# A nanobody against a pyridoxamine 5'-phosphate oxidase family protein

We began with this nanobody: QVQLVESGGGLVQPGRSLRLSCAASGYDFSGSAMAWYRQAPGKQRELVASISSSGYTYYADSVKGRFTISRDNGKNTVYLQMNSLKPEDTAVYYCNVGAGKYWGQGTQVTVSS

Its target was a pyridoxamine 5'-phosphate oxidase family protein from Pseudonocardiaceae, possibly just one domain: MSETAVSALARTTLAAHQSLYLATAGASGPWVNGVFFAEADLFTLVLVLEQRGRTLAAIRENPVASVIVSTGSPADPFLQASVRVEILDGDEAQAARDLLVAKVPYATPFLDTPIETVRLHVDSWRVTDIPNGMLPGRELAAV

Nothing was measured in a laboratory: the structures were computed, and each effect was judged from the predicted interface.

The nanobody's CDR1 lay along a target strand and the adjoining loop. Its A33 and G31 made backbone hydrogen bonds with target A40 and L42, while Y27 packed against and hydrogen-bonded to target D41. Binder Y37, L47, Y58 and A99 covered a target helix from A95 to A102. In CDR3, K101 formed a salt bridge with target D41 and a hydrogen bond with target T44.

Each design was compared with the template, the best sequence up to that point.

## The loops facing the target strand

The first design, G31M/A33M/A99I, came out far behind in the prediction. The original small residues had sat close against the target strand and helix, and the enlarged nanobody could not be placed reliably. Crowding was a plausible cause, though no single change could be blamed.

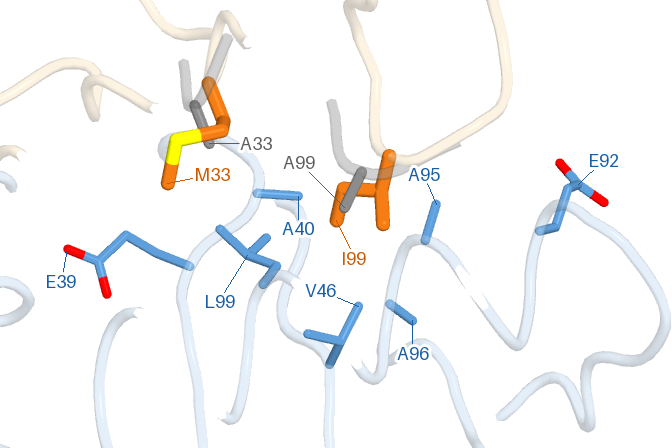
Binder A99I and A33M near target A40, A95 and L99, with old side chains gray, new ones orange and target residues blue. The close-ups each come from a single predicted structure, whose polar contacts are dashed; the text counts only contacts that most of the models share.

With D28T/S30R/N96H, predicted affinity decreased sharply. Binder D28 and S30 had only grazed target R11, as had binder N96 with target A95. An arginine near target R11 might have been repelled, but the complex was too uncertain to tell.

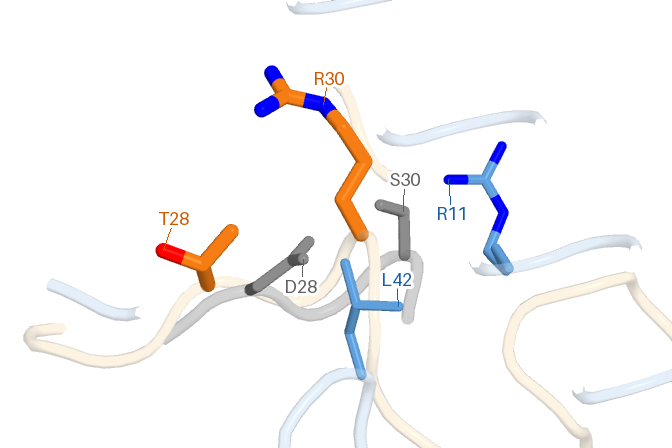
Binder S30R and D28T beside target R11 and L42.

Y27P left the prediction about level, and the template stayed. Proline gave up the tyrosine's contacts with target D41, and binder K101 lost its links to target D41 and T44. Apparently these were dispensable in this setting.

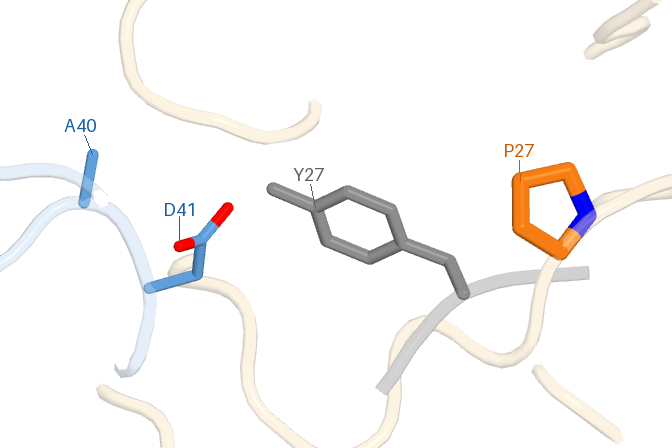
Binder Y27P beside target A40 and D41.

A33S/S50N/S53D was expected to hurt. Binder S33 kept alanine's contacts, and N50 merely skimmed the target helix. The new D53, however, sat near target E39, where serine had made no lasting contact. Repulsion between the acids may have contributed, as may a polar S33 against target L99.

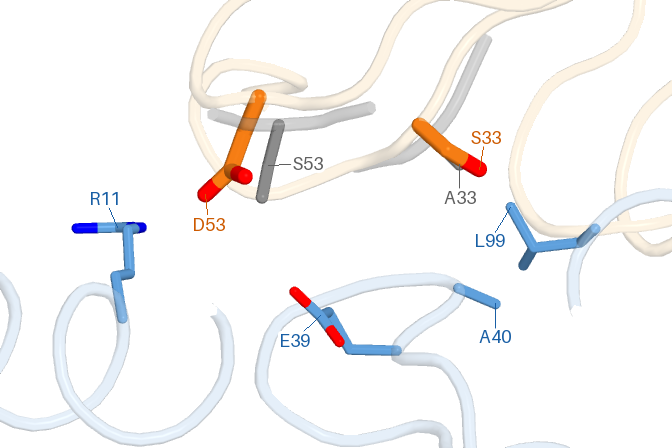
Binder A33S and S53D with target E39, A40 and L99.

With Y27R/G31D/S32Y, predicted affinity increased, and this became the template. Binder D31 kept the backbone bond to target L42, packed against that leucine and formed a salt bridge with target R11. Binder Y32 settled against target D41, while R27 had no stable partner and K101 lost its two polar links. The added contacts presumably outweighed the losses.

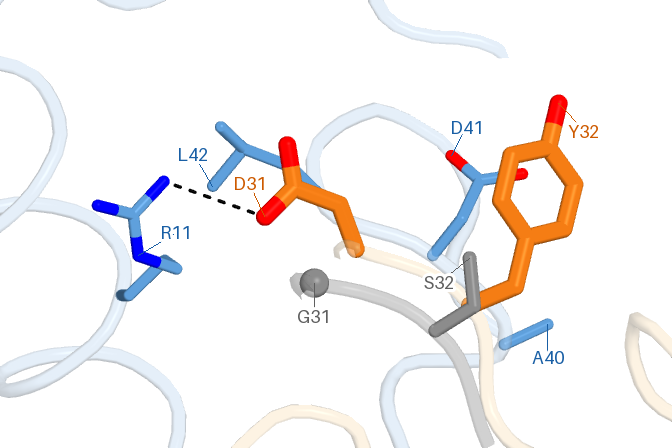
Binder G31D and S32Y with target R11, D41 and L42.

## Around target R11 and D41

D31T/S54R/G98A fell far behind in the prediction and yielded no trustworthy arrangement. It removed the acid paired with target R11 and enlarged two residues that had lightly touched the target, S54 at target A15 and G98 at target A40 and R119. Either charge or bulk could have mattered.

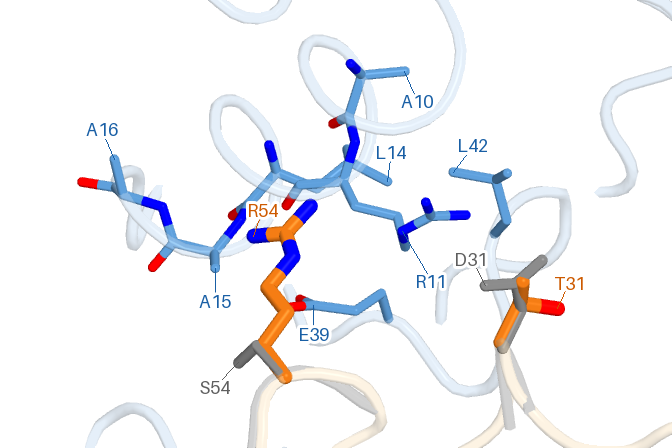
Binder D31T and S54R, laid onto the earlier design's pose, near target R11, A15 and L42.

D31G/Y32P/Y58F was expected to hurt badly. Binder F58 still rested on target A102, but G31 lost the salt bridge and backbone bond, and P32 only brushed the strand. A new backbone hydrogen bond from binder S30 to target R11 seemed poor compensation for the loosened loop.

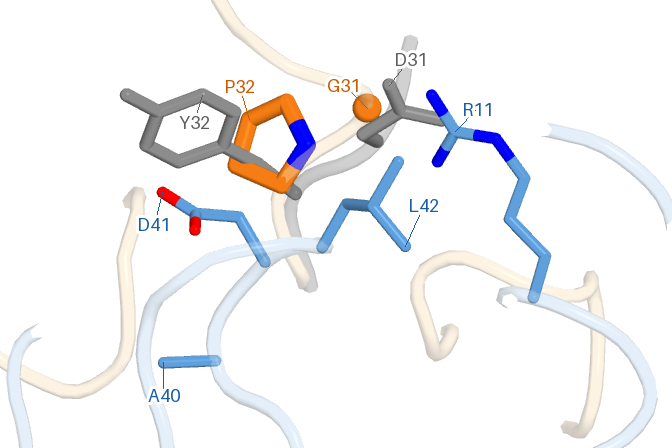
Binder D31G and Y32P near target R11, D41 and L42.

S30R/D31G/Y32S lowered predicted affinity. Binder R30 reached target M1 and E3, S32 packed against target D41, and K101 recovered its links. Yet G31 retained only glancing contacts, suggesting that the aspartate's hold was worth more than those gains.

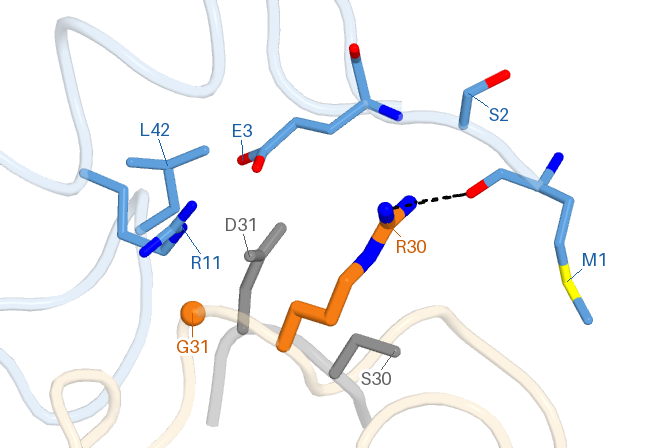
Binder D31G and S30R with target M1, E3, R11 and L42.

Y32S alone came out ahead in the prediction and was carried forward. Serine scarcely touched target D41, where tyrosine had packed, and binder R27 now formed a salt bridge with that acid. Removing the ring may have let the arginine in. Binder D31 also sat differently in this template, against target D41 and L42, without its bridge to target R11.

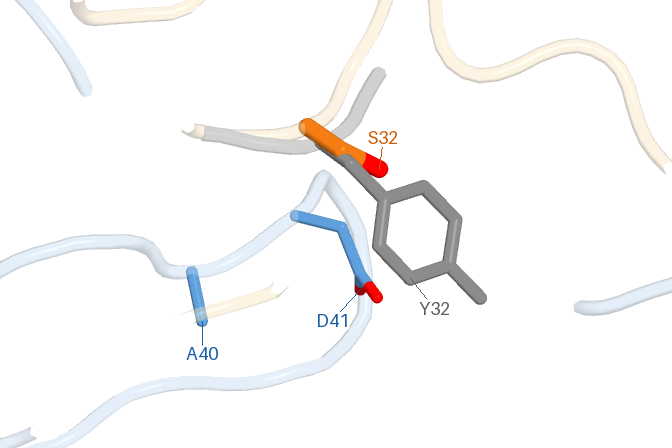
Binder Y32S next to target A40 and D41.

## CDR3 and the tip of CDR1

A99V produced a large decrease in predicted affinity. Alanine had rested on target L99; valine also touched target A40, A95 and A96, but binder Y37 lost its packing against target A95. The branched side chain probably acted as a wedge, so touching more did not mean fitting better.

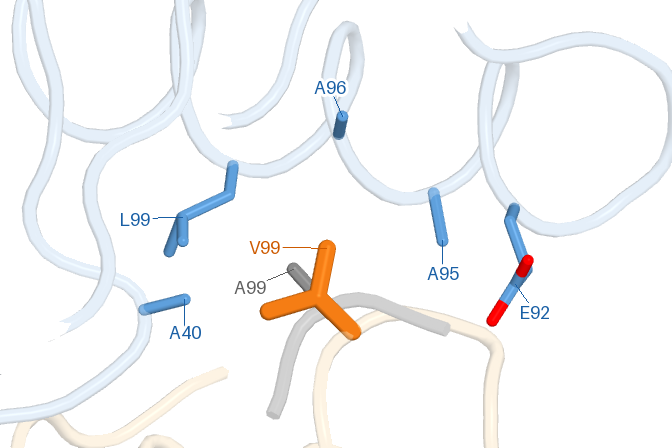
Binder A99V among target A40, A95, A96 and L99.

D31I came out far behind in the prediction. Isoleucine still packed against target D41 and L42, bonded to the latter's backbone, and removed a close approach of two negative charges. However, binder R27 lost its salt bridge and Y37 its packing on target A95, so the cost may have arisen elsewhere in the interface.

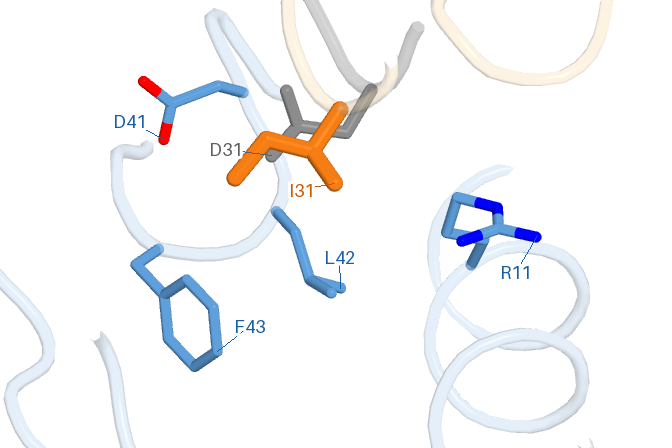
Binder D31I with target R11, D41 and L42.

K101N was expected to hurt greatly. In this template, lysine again linked target D41 and T44. The shorter, neutral asparagine hydrogen-bonded to target R119 instead, and binder A99 came off target L99. A new bond from binder Y56 to the backbone of target A102 apparently could not make up the difference.

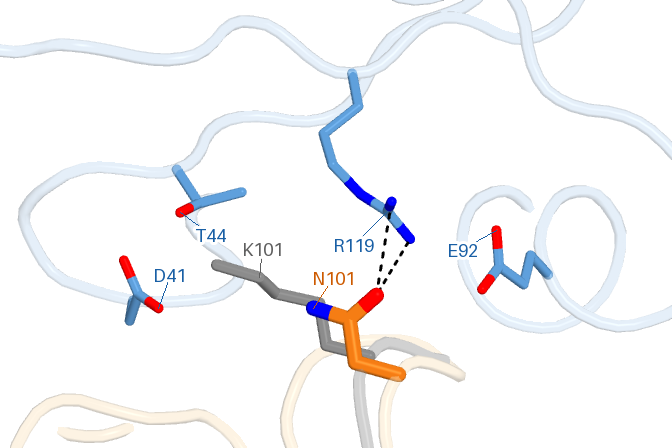
Binder K101N near target D41, T44 and R119.

For D31E, predicted affinity dropped steeply. Glutamate kept the charge, formed a salt bridge with target R11 and held the backbone of target L42, yet binder R27 lost its bridge to target D41. One extra methylene may have been enough to shift the loop.

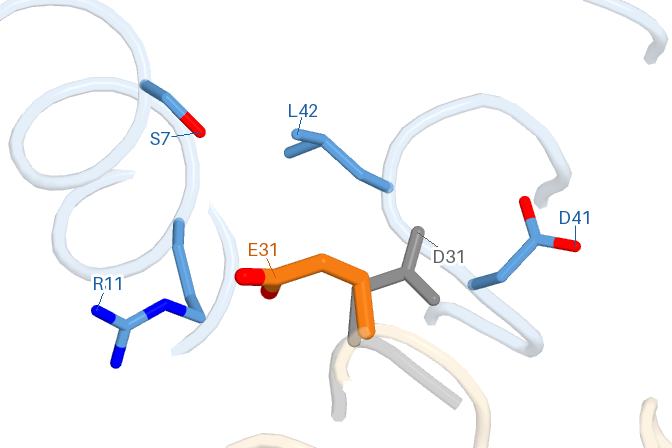
Binder D31E beside target R11, D41 and L42.

D31F also trailed in the prediction, though less severely. The ring lay against target R11 and L42, but the hydrogen bond to L42 and the salt bridge from binder R27 were gone. The contacts did not explain why this cost less than isoleucine or glutamate.

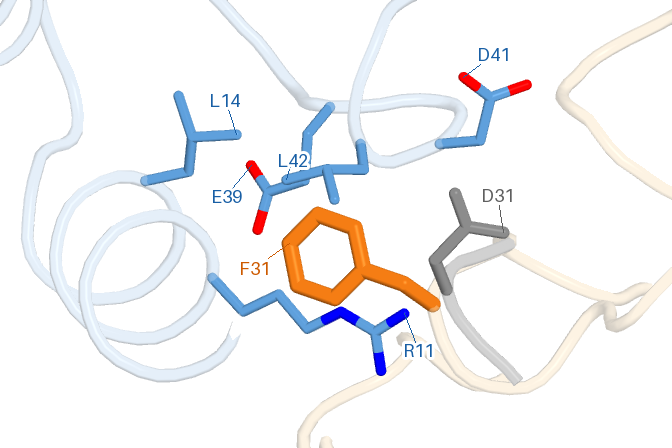
Binder D31F with target R11, D41 and L42.

## The target helix and the neighbouring strand

G100N put the design far behind in the prediction. Glycine had lain just within reach of target E92, A95 and R119, and with asparagine no dependable complex emerged. The loop may have needed glycine's small size or its backbone freedom.

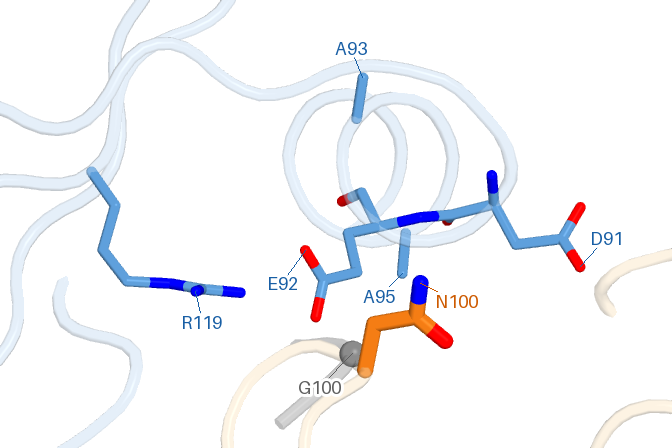
Binder G100N near target E92, A95 and R119.

With N96L, predicted affinity fell a long way. Leucine packed against target A95, which asparagine had hardly reached, and that contact did not account for the loss. Perhaps the polar side chain had helped shape CDR3.

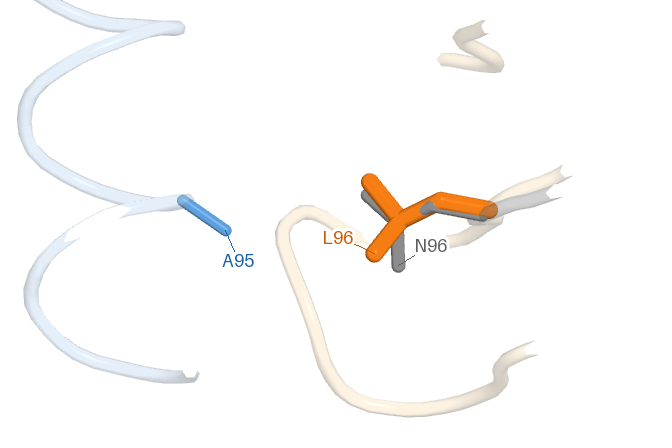
Binder N96L beside target A95.

R27E/D31A/S54A was expected to hurt severely. Binder A31 kept packing and a backbone bond with target L42, and A54 still grazed target A15, but E27 lost the salt bridge to target D41. Charge reversal was a likely contributor, inseparable here from the loss of aspartate.

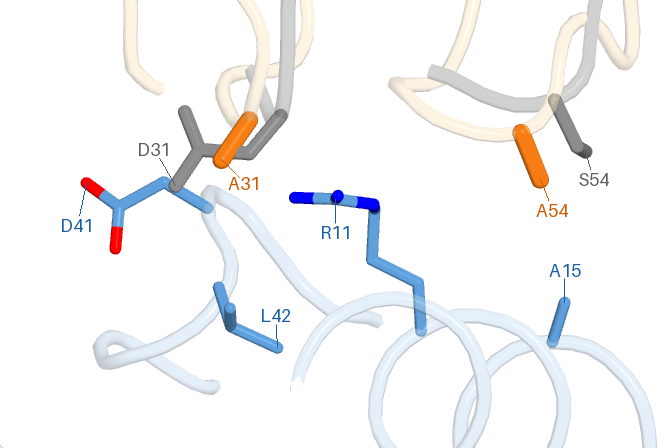
Binder D31A and S54A with target A15, D41 and L42.

A33V came out behind in the prediction. Valine preserved the backbone bond to target A40 and the contact with target L99, while adding packing on A40. As at binder position 99, alanine may already have filled the available space.

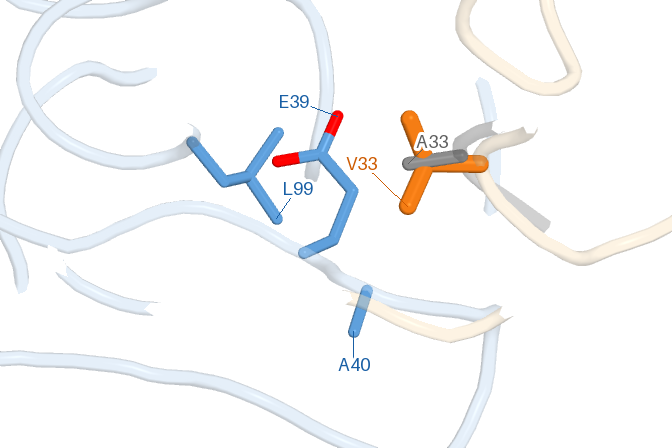
Binder A33V near target A40 and L99.

## The whole interface

The best design overall carried Y27R/G31D, with position 32 back at serine: QVQLVESGGGLVQPGRSLRLSCAASGRDFSDSAMAWYRQAPGKQRELVASISSSGYTYYADSVKGRFTISRDNGKNTVYLQMNSLKPEDTAVYYCNVGAGKYWGQGTQVTVSS

Its interface was confidently modelled, and it came out far ahead of the start in the prediction. Neither change was tried alone on the starting sequence, so they shared the credit.

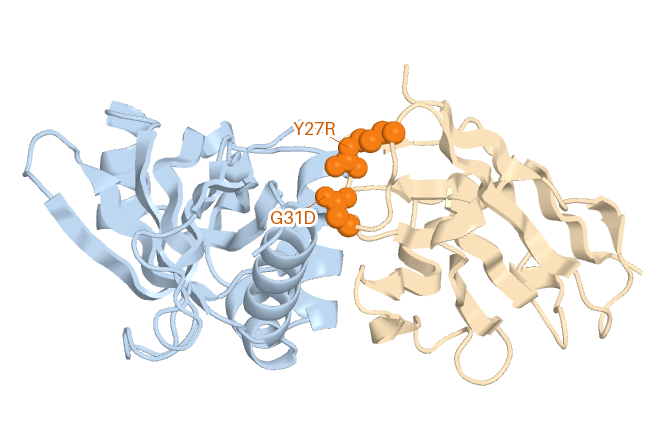
The final complex, with the target pale blue, the binder pale orange and the Y27R/G31D side chains as orange spheres.

So what did this target want? The predictions favored positive side chains at binder positions 27 and 101, both reaching target D41, and serine over tyrosine at 32. They favored aspartate at 31, despite its nearness to target D41, with positions 31 and 33 hydrogen-bonded to the target backbone.

Along the target helix, the best design kept aromatic or aliphatic packing from binder Y37, L47 and Y58, although the first two were never varied and the third never alone. The predictions favored alanine at binder 33 and 99, glycine at 100 and asparagine at 96. They went against extra bulk at those small positions, against replacing D31 or K101 and, less certainly, against an acid at binder 53 beside target E39.